# Interface mutations in a nanobody against a structural protein

The starting design was a 122-residue nanobody (VHH) modelled against a structural protein, possibly a single domain of it.

Target sequence: MAKRKLSSWCKAVRIEMIKRDWGVEELAHAVKMSREYTSSVINGRVYSAPAVKIISDTLNIEETANSLNVE

Starting nanobody: QVQLQESGGGLVQPGGSLRLSCSASGSISNILSVGWYRQALGKQRELVANIYRSGYIYYIDSVKGRFTISRDNAKNMVYLQMNSLKPEDTAVYFCNALVIDRSRGGKLEDYWGQGTQVTVSS

In silico complex, binder last:
Amino acid sequence: MAKRKLSSWCKAVRIEMIKRDWGVEELAHAVKMSREYTSSVINGRVYSAPAVKIISDTLNIEETANSLNVE
Amino acid sequence: QVQLQESGGGLVQPGGSLRLSCSASGSISNILSVGWYRQALGKQRELVANIYRSGYIYYIDSVKGRFTISRDNAKNMVYLQMNSLKPEDTAVYFCNALVIDRSRGGKLEDYWGQGTQVTVSS
């Protein structure tokens, strides 16, 4: 796992994955995206508003920017 | 257990239109998304369009502006309106439902219809 600072959205994603006993593969399946792209989005390596929308809907969490560490 | 049945495929000239329908029955309360895939001869099955649980819609680039996916939850129907059809759209089209199995901690299962052939040829 990369040591970059995670947004609150990325942390919320991890919490929901733990609750479901999901790895990246399971989340990628649920959102119909590649495993590599999904990993990049949820770890803040890639910014993607469409991916954030889909993942947030799938996990029923609040939609926010996934890679912003500006604050 | 979800059963899916496609209809509406056929032979059409380039520039023509078809509307595919997919009916869903069985244990449909846990559907996370419904959508359409297609498989051309000698190719792998590819996603075409999907409606997620919230109503968010995804299309692959090659069909944007030409295809419209919709659903009617009261009738448990999903539709794919295909306009401006091209020979490249020739494929077997499959309805897909992605379901979460809450009895197994949220395991994911795909259900597929039998497919309906769409052929675009002069």

All structures and effects described here were predicted by computer and assessed at the interface, not measured. Numbering is sequential along each chain and follows no antibody scheme.

The nanobody sat on a mostly helical surface. In its CDR2, Y52 hydrogen-bonded to the backbone of target V31, Y56 rested on target K53 and I54, and R53 and S54 engaged target D57. Binder L47, N50 and N96 surrounded target K32. In CDR3, L98 and L108 covered target H29 and A30, while D110 hydrogen-bonded to target H29 and the G106 backbone to target W22. All mutations were in the binder.

## S33→V/L98→N

The S33→V/L98→N variant fell far short of the starting design in silico and could not be placed reliably. Binder L98 had covered target H29, A30 and K32, while S33 only grazed the lysine. Asparagine probably made a poor substitute for that nonpolar cover, although the valine may also have contributed.

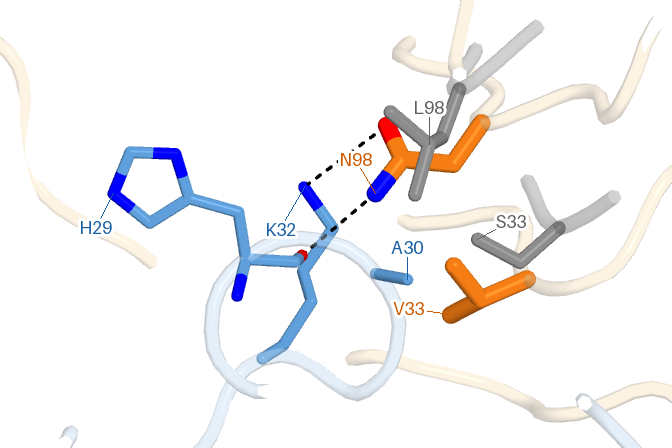
L98→N and S33→V near target H29, A30 and K32, with old side chains gray, new ones orange and target residues blue. Dashes in these pictures mark polar contacts in a single prediction; only those that persist from model to model count as bonds in the text.

## Y52→M/D110→L

Y52→M/D110→L underperformed the starting design by a wide computed margin, with no dependable binding mode. Binder Y52 had hydrogen-bonded to target V31 and lain against V31 and I54, and D110 had bonded to target H29. Neither nonpolar replacement was likely to reproduce those bonds.

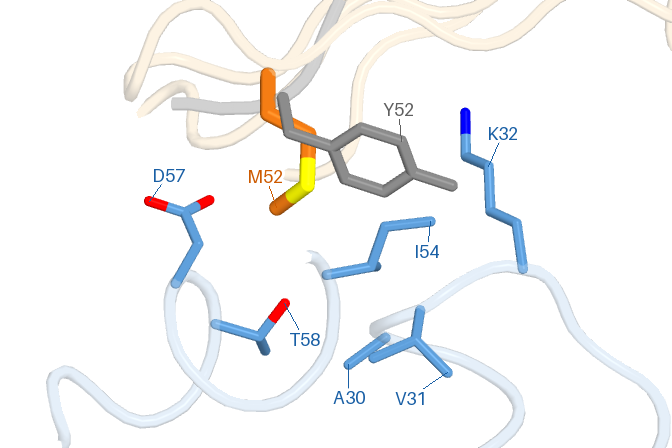
Y52→M laid onto the earlier pose, near target V31, K32 and I54.

## R53→K/L108→E

With R53→K/L108→E, predicted performance dropped sharply and the placement became uncertain. Binder R53 had bonded to the backbone of target D57, and L108 had lain across target W22, H29 and A30. A carboxylate on that largely nonpolar patch would be costly to desolvate, and lysine may not have matched arginine's bonding geometry.

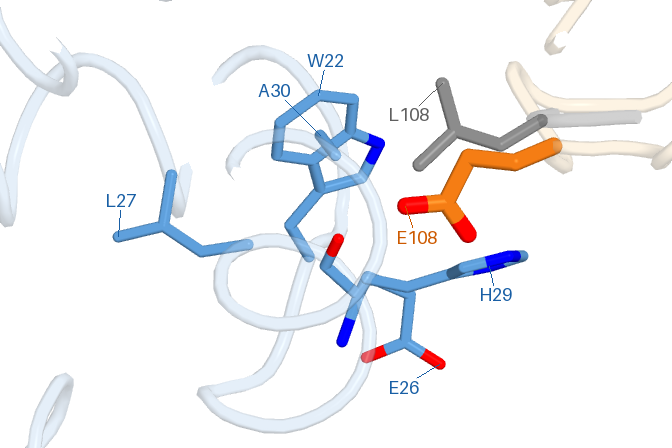
L108→E among target W22, E26, H29 and A30.

## R53→D/S54→F

R53→D/S54→F also greatly underperformed the starting design in silico, yielding no credible complex. Both original residues had hydrogen-bonded to target D57. Aspartate may have been repelled by that acidic residue, and phenylalanine replaced a small hydroxyl with a bulky ring.

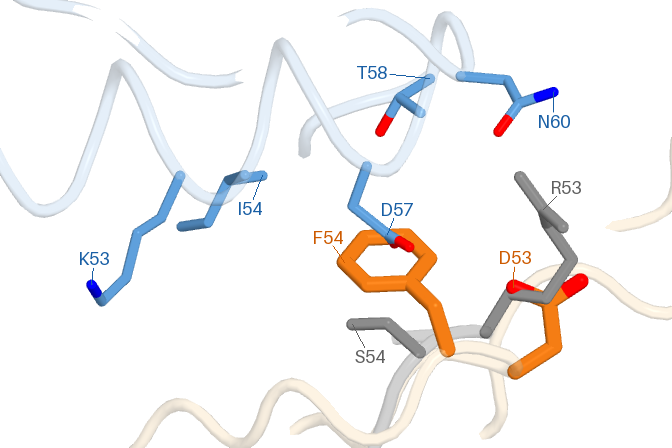
S54→F and R53→D laid onto the earlier pose, near target K53, I54 and D57.

## S33→P/S54→G

The computed result for S33→P/S54→G was far below the starting design, and its orientation was unresolved. Glycine removed a side chain that had met target D57. Proline, at a position only brushing target K32, may have distorted the binder's backbone.

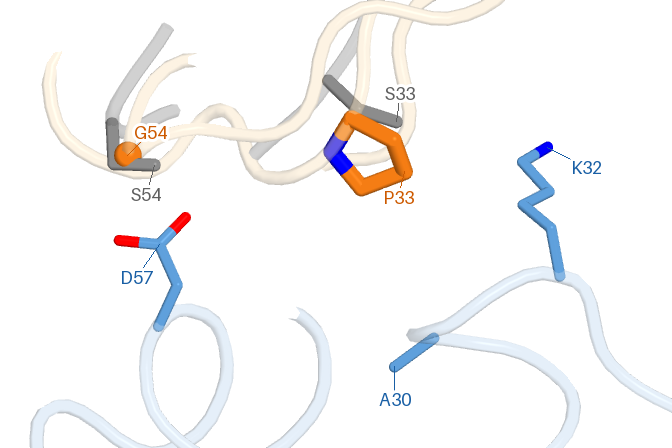
S54→G and S33→P with target A30, K32 and D57.

## I100→D/G106→Y

I100→D/G106→Y outperformed the starting design in silico and became the incumbent. Binder Y106 kept the backbone hydrogen bond to target W22 and added packing against target R20, whose long side chain and flat guanidinium suit an aromatic ring. Binder L32 also gained contact with target A30. Position 100 only skimmed target W22 before and after, so the tyrosine seemed the likelier contributor, although it was not tested alone.

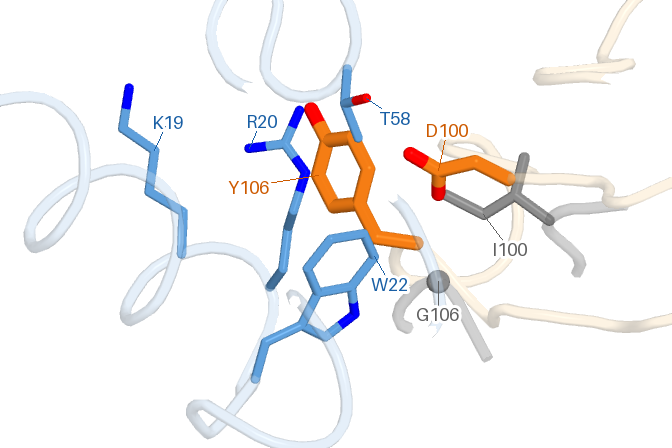
G106→Y and I100→D near target R20, W22 and T58.

## Y56→K/D100→G

Y56→K/D100→G heavily underperformed the new incumbent in silico and had no trustworthy placement. Binder Y56 had rested on target I54, so lysine probably sacrificed nonpolar contact while bringing a like charge near target K53. Glycine at the peripheral position 100 may have loosened CDR3.

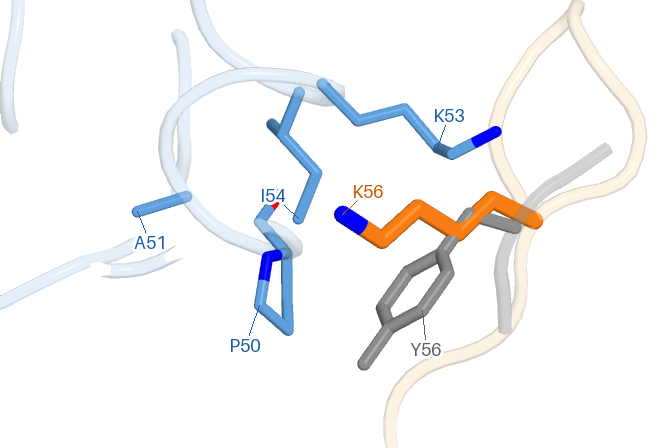
Y56→K laid onto the earlier pose, beside target P50, K53 and I54.

## N30→G/Y56→I

Predictions put N30→G/Y56→I ahead of the incumbent, and both mutations were carried forward. Where the incumbent's Y56 had met only target I54, isoleucine reached target P50, K53 and I54, suggesting that a branched aliphatic group fitted this helix better. Binder Y52 gained contact with target K32 and binder S54 with target K53, while binder L47 left K32. Position 30 had no persistent target contact in either form.

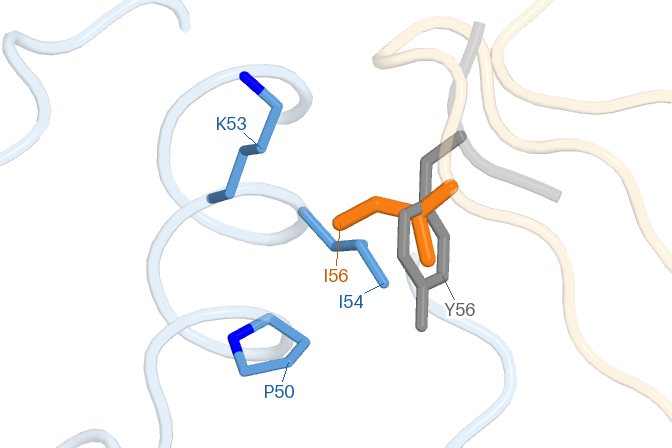
Y56→I with target P50, K53 and I54.

## Y52→G/N96→L

Y52→G/N96→L trailed the incumbent badly in silico, without a well-defined complex. Glycine deleted a ring that had touched target V31, K32 and I54, along with its bond to the V31 backbone. Leucine could not supply the hydrogen bond between binder N96 and target K32. Either loss might have been enough.

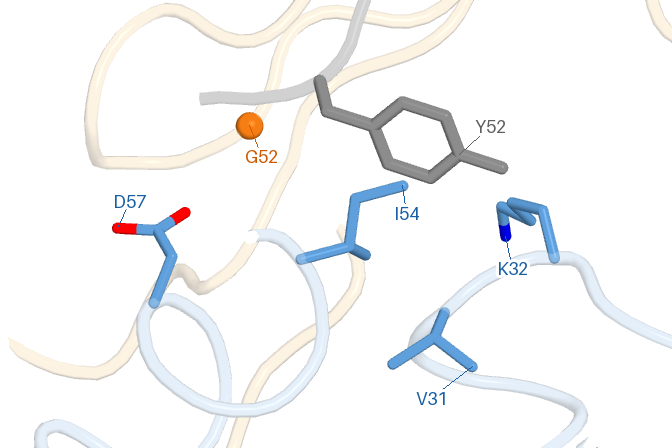
Y52→G near target V31, K32 and I54.

## N96→Q/D110→T

A large computed decline followed N96→Q/D110→T, and the docking was unreliable. Binder N96 and D110 had hydrogen-bonded to target K32 and H29, respectively. Both replacements were polar, which suggested that reach, geometry or charge mattered at one or both sites.

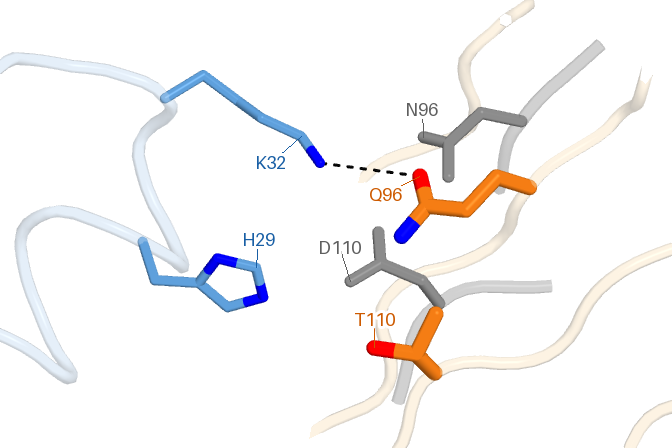
N96→Q and D110→T with target H29 and K32.

## S54→R/D110→E

S54→R/D110→E markedly underperformed the incumbent in silico. Binder S54 had lain against target K53 and D57; arginine formed a salt bridge with D57 and a hydrogen bond to target N60. Binder E110 kept the bond to target H29, and binder Y37 and L47 gained contact with target K32. However, binder S33 lost a hydrogen bond it had acquired to K32, Y52 left that lysine, and I56 left target P50. These losses may have outweighed the new contacts.

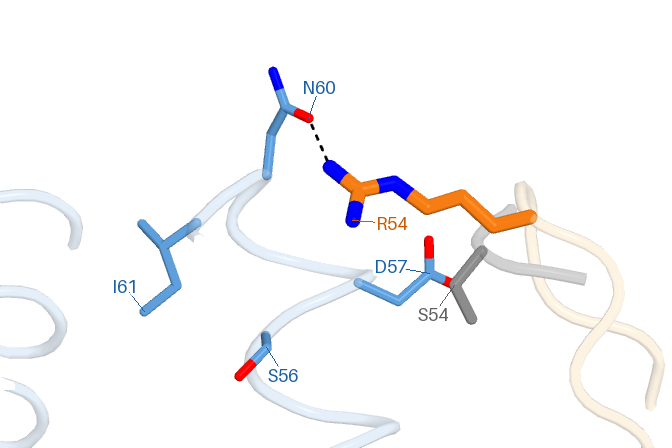
S54→R near target D57 and N60, with the old binder laid onto the new pose.

## N50→D/R53→H

N50→D/R53→H was predicted to fare much worse than the incumbent and found no convincing position. Binder N50 had bonded to and leaned on target K32, and R53 by then formed a salt bridge with target D57. Histidine, shorter and mostly neutral, was unlikely to keep that bridge. Aspartate might have complemented the lysine, but its separate effect was unknown.

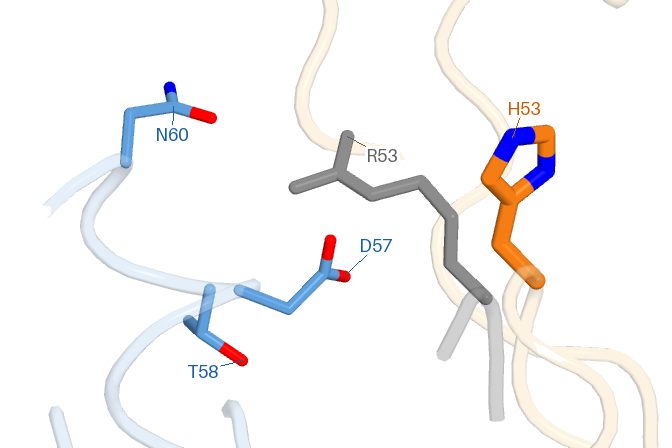
R53→H laid onto the earlier pose, near target D57, T58 and N60.

## N50→Y/D100→Y

In silico, N50→Y/D100→Y underperformed the incumbent severely. Binder Y100 packed against target R20 and W22, where aspartate had made little contact. Binder Y50 still touched target K32, but both it and S33 lost their hydrogen bonds there. Binder R53 also lost its salt bridge, and S54 its contact with target K53. New bonds from binder Y37 to target K32 and binder S54 to target D57 apparently did not compensate.

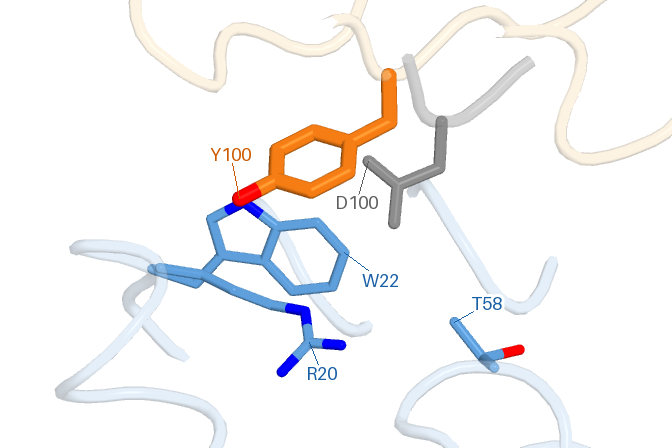
D100→Y with target R20, W22 and T58.

## I28→T/S54→I

I28→T/S54→I outperformed the incumbent in silico and replaced it. Isoleucine kept serine's contacts with target K53 and D57 and also reached target I54, plausibly extending the nonpolar patch beside binder I56. Binder Y52 lost contact with target K32, and binder R102 approached the like-charged target R20. Position 28 made no lasting target contact, although an indirect effect could not be excluded.

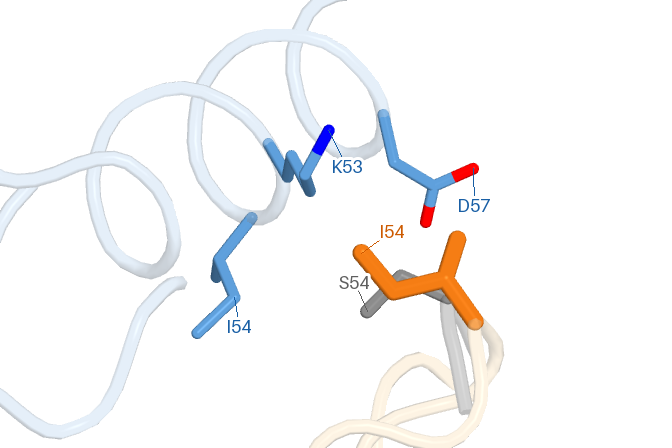
S54→I beside target K53, I54 and D57.

## G35→W/N96→Y

G35→W/N96→Y came out far behind the new incumbent in the predictions, with no reliable arrangement. Binder G35 had been at the edge of contact with target K32, and N96 had hydrogen-bonded to it. Two large rings probably crowded the lysine's site.

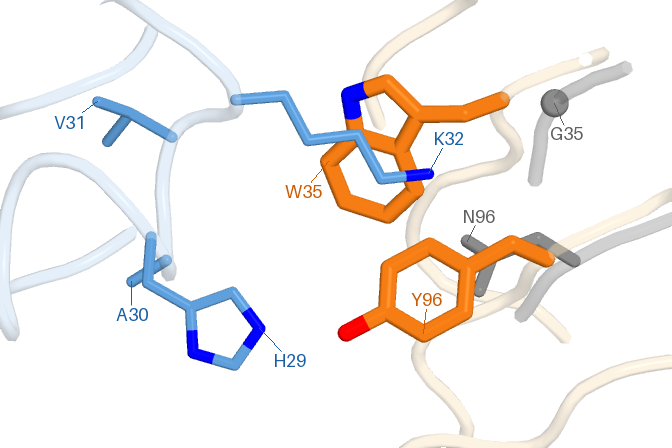
G35→W and N96→Y laid onto the earlier pose, near target H29, A30, V31 and K32.

## S33→L/Y52→W

S33→L/Y52→W strongly underperformed the incumbent in silico. Binder W52 retained the bond to the target V31 backbone and the contact with target I54, but lost packing against V31. Binder L33 touched target K32 without serine's hydrogen bond, and binder N50 and N96 lost theirs too. The collapse of this polar network was a plausible cause, despite a new salt bridge between binder D110 and K32.

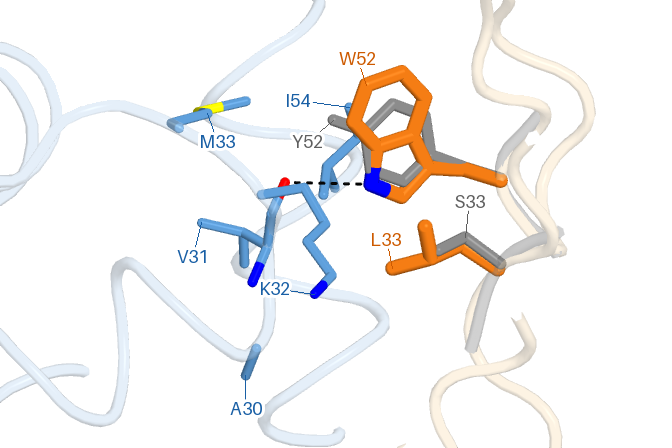
Y52→W and S33→L near target V31, K32 and I54.

## I28→T/N30→G/S54→I/Y56→I/I100→D/G106→Y

The best design overall was the last incumbent, which carried these six mutations. It far outperformed the starting design in silico, and its interface was predicted with confidence.

Final nanobody: QVQLQESGGGLVQPGGSLRLSCSASGSTSGILSVGWYRQALGKQRELVANIYRIGIIYYIDSVKGRFTISRDNAKNMVYLQMNSLKPEDTAVYFCNALVDDRSRGYKLEDYWGQGTQVTVSS

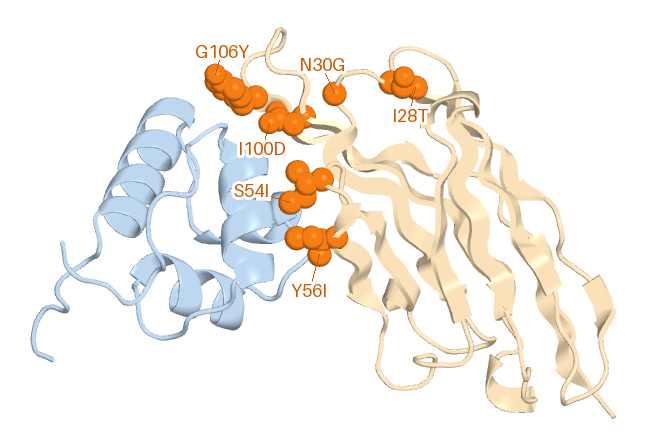
The final complex, with the target pale blue, the binder pale orange and side chains that differ from the start as orange spheres.

## What the predictions favored

The predictions favored compact hydrogen-bonding residues around target K32, namely binder S33, N50 and N96, with G35 apparently leaving room. They also favored binder Y52 at the target V31 backbone, R53 paired with target D57, and D110 at target H29.

Around these polar anchors, the preferred side chains were nonpolar or aromatic. Isoleucines at binder positions 54 and 56 covered the target helix from P50 to D57, leucines at 98 and 108 covered target H29 and A30, and tyrosine at 106 lay against target R20 and W22.

The models argued against bulky or nonpolar replacements around target K32, charges at binder positions 56 and 108, and replacing Y52 or R53. Added contacts did not rescue variants that lost hydrogen bonds to K32. Because mutations were tested in pairs, each single-position preference remained an inference about predicted binding.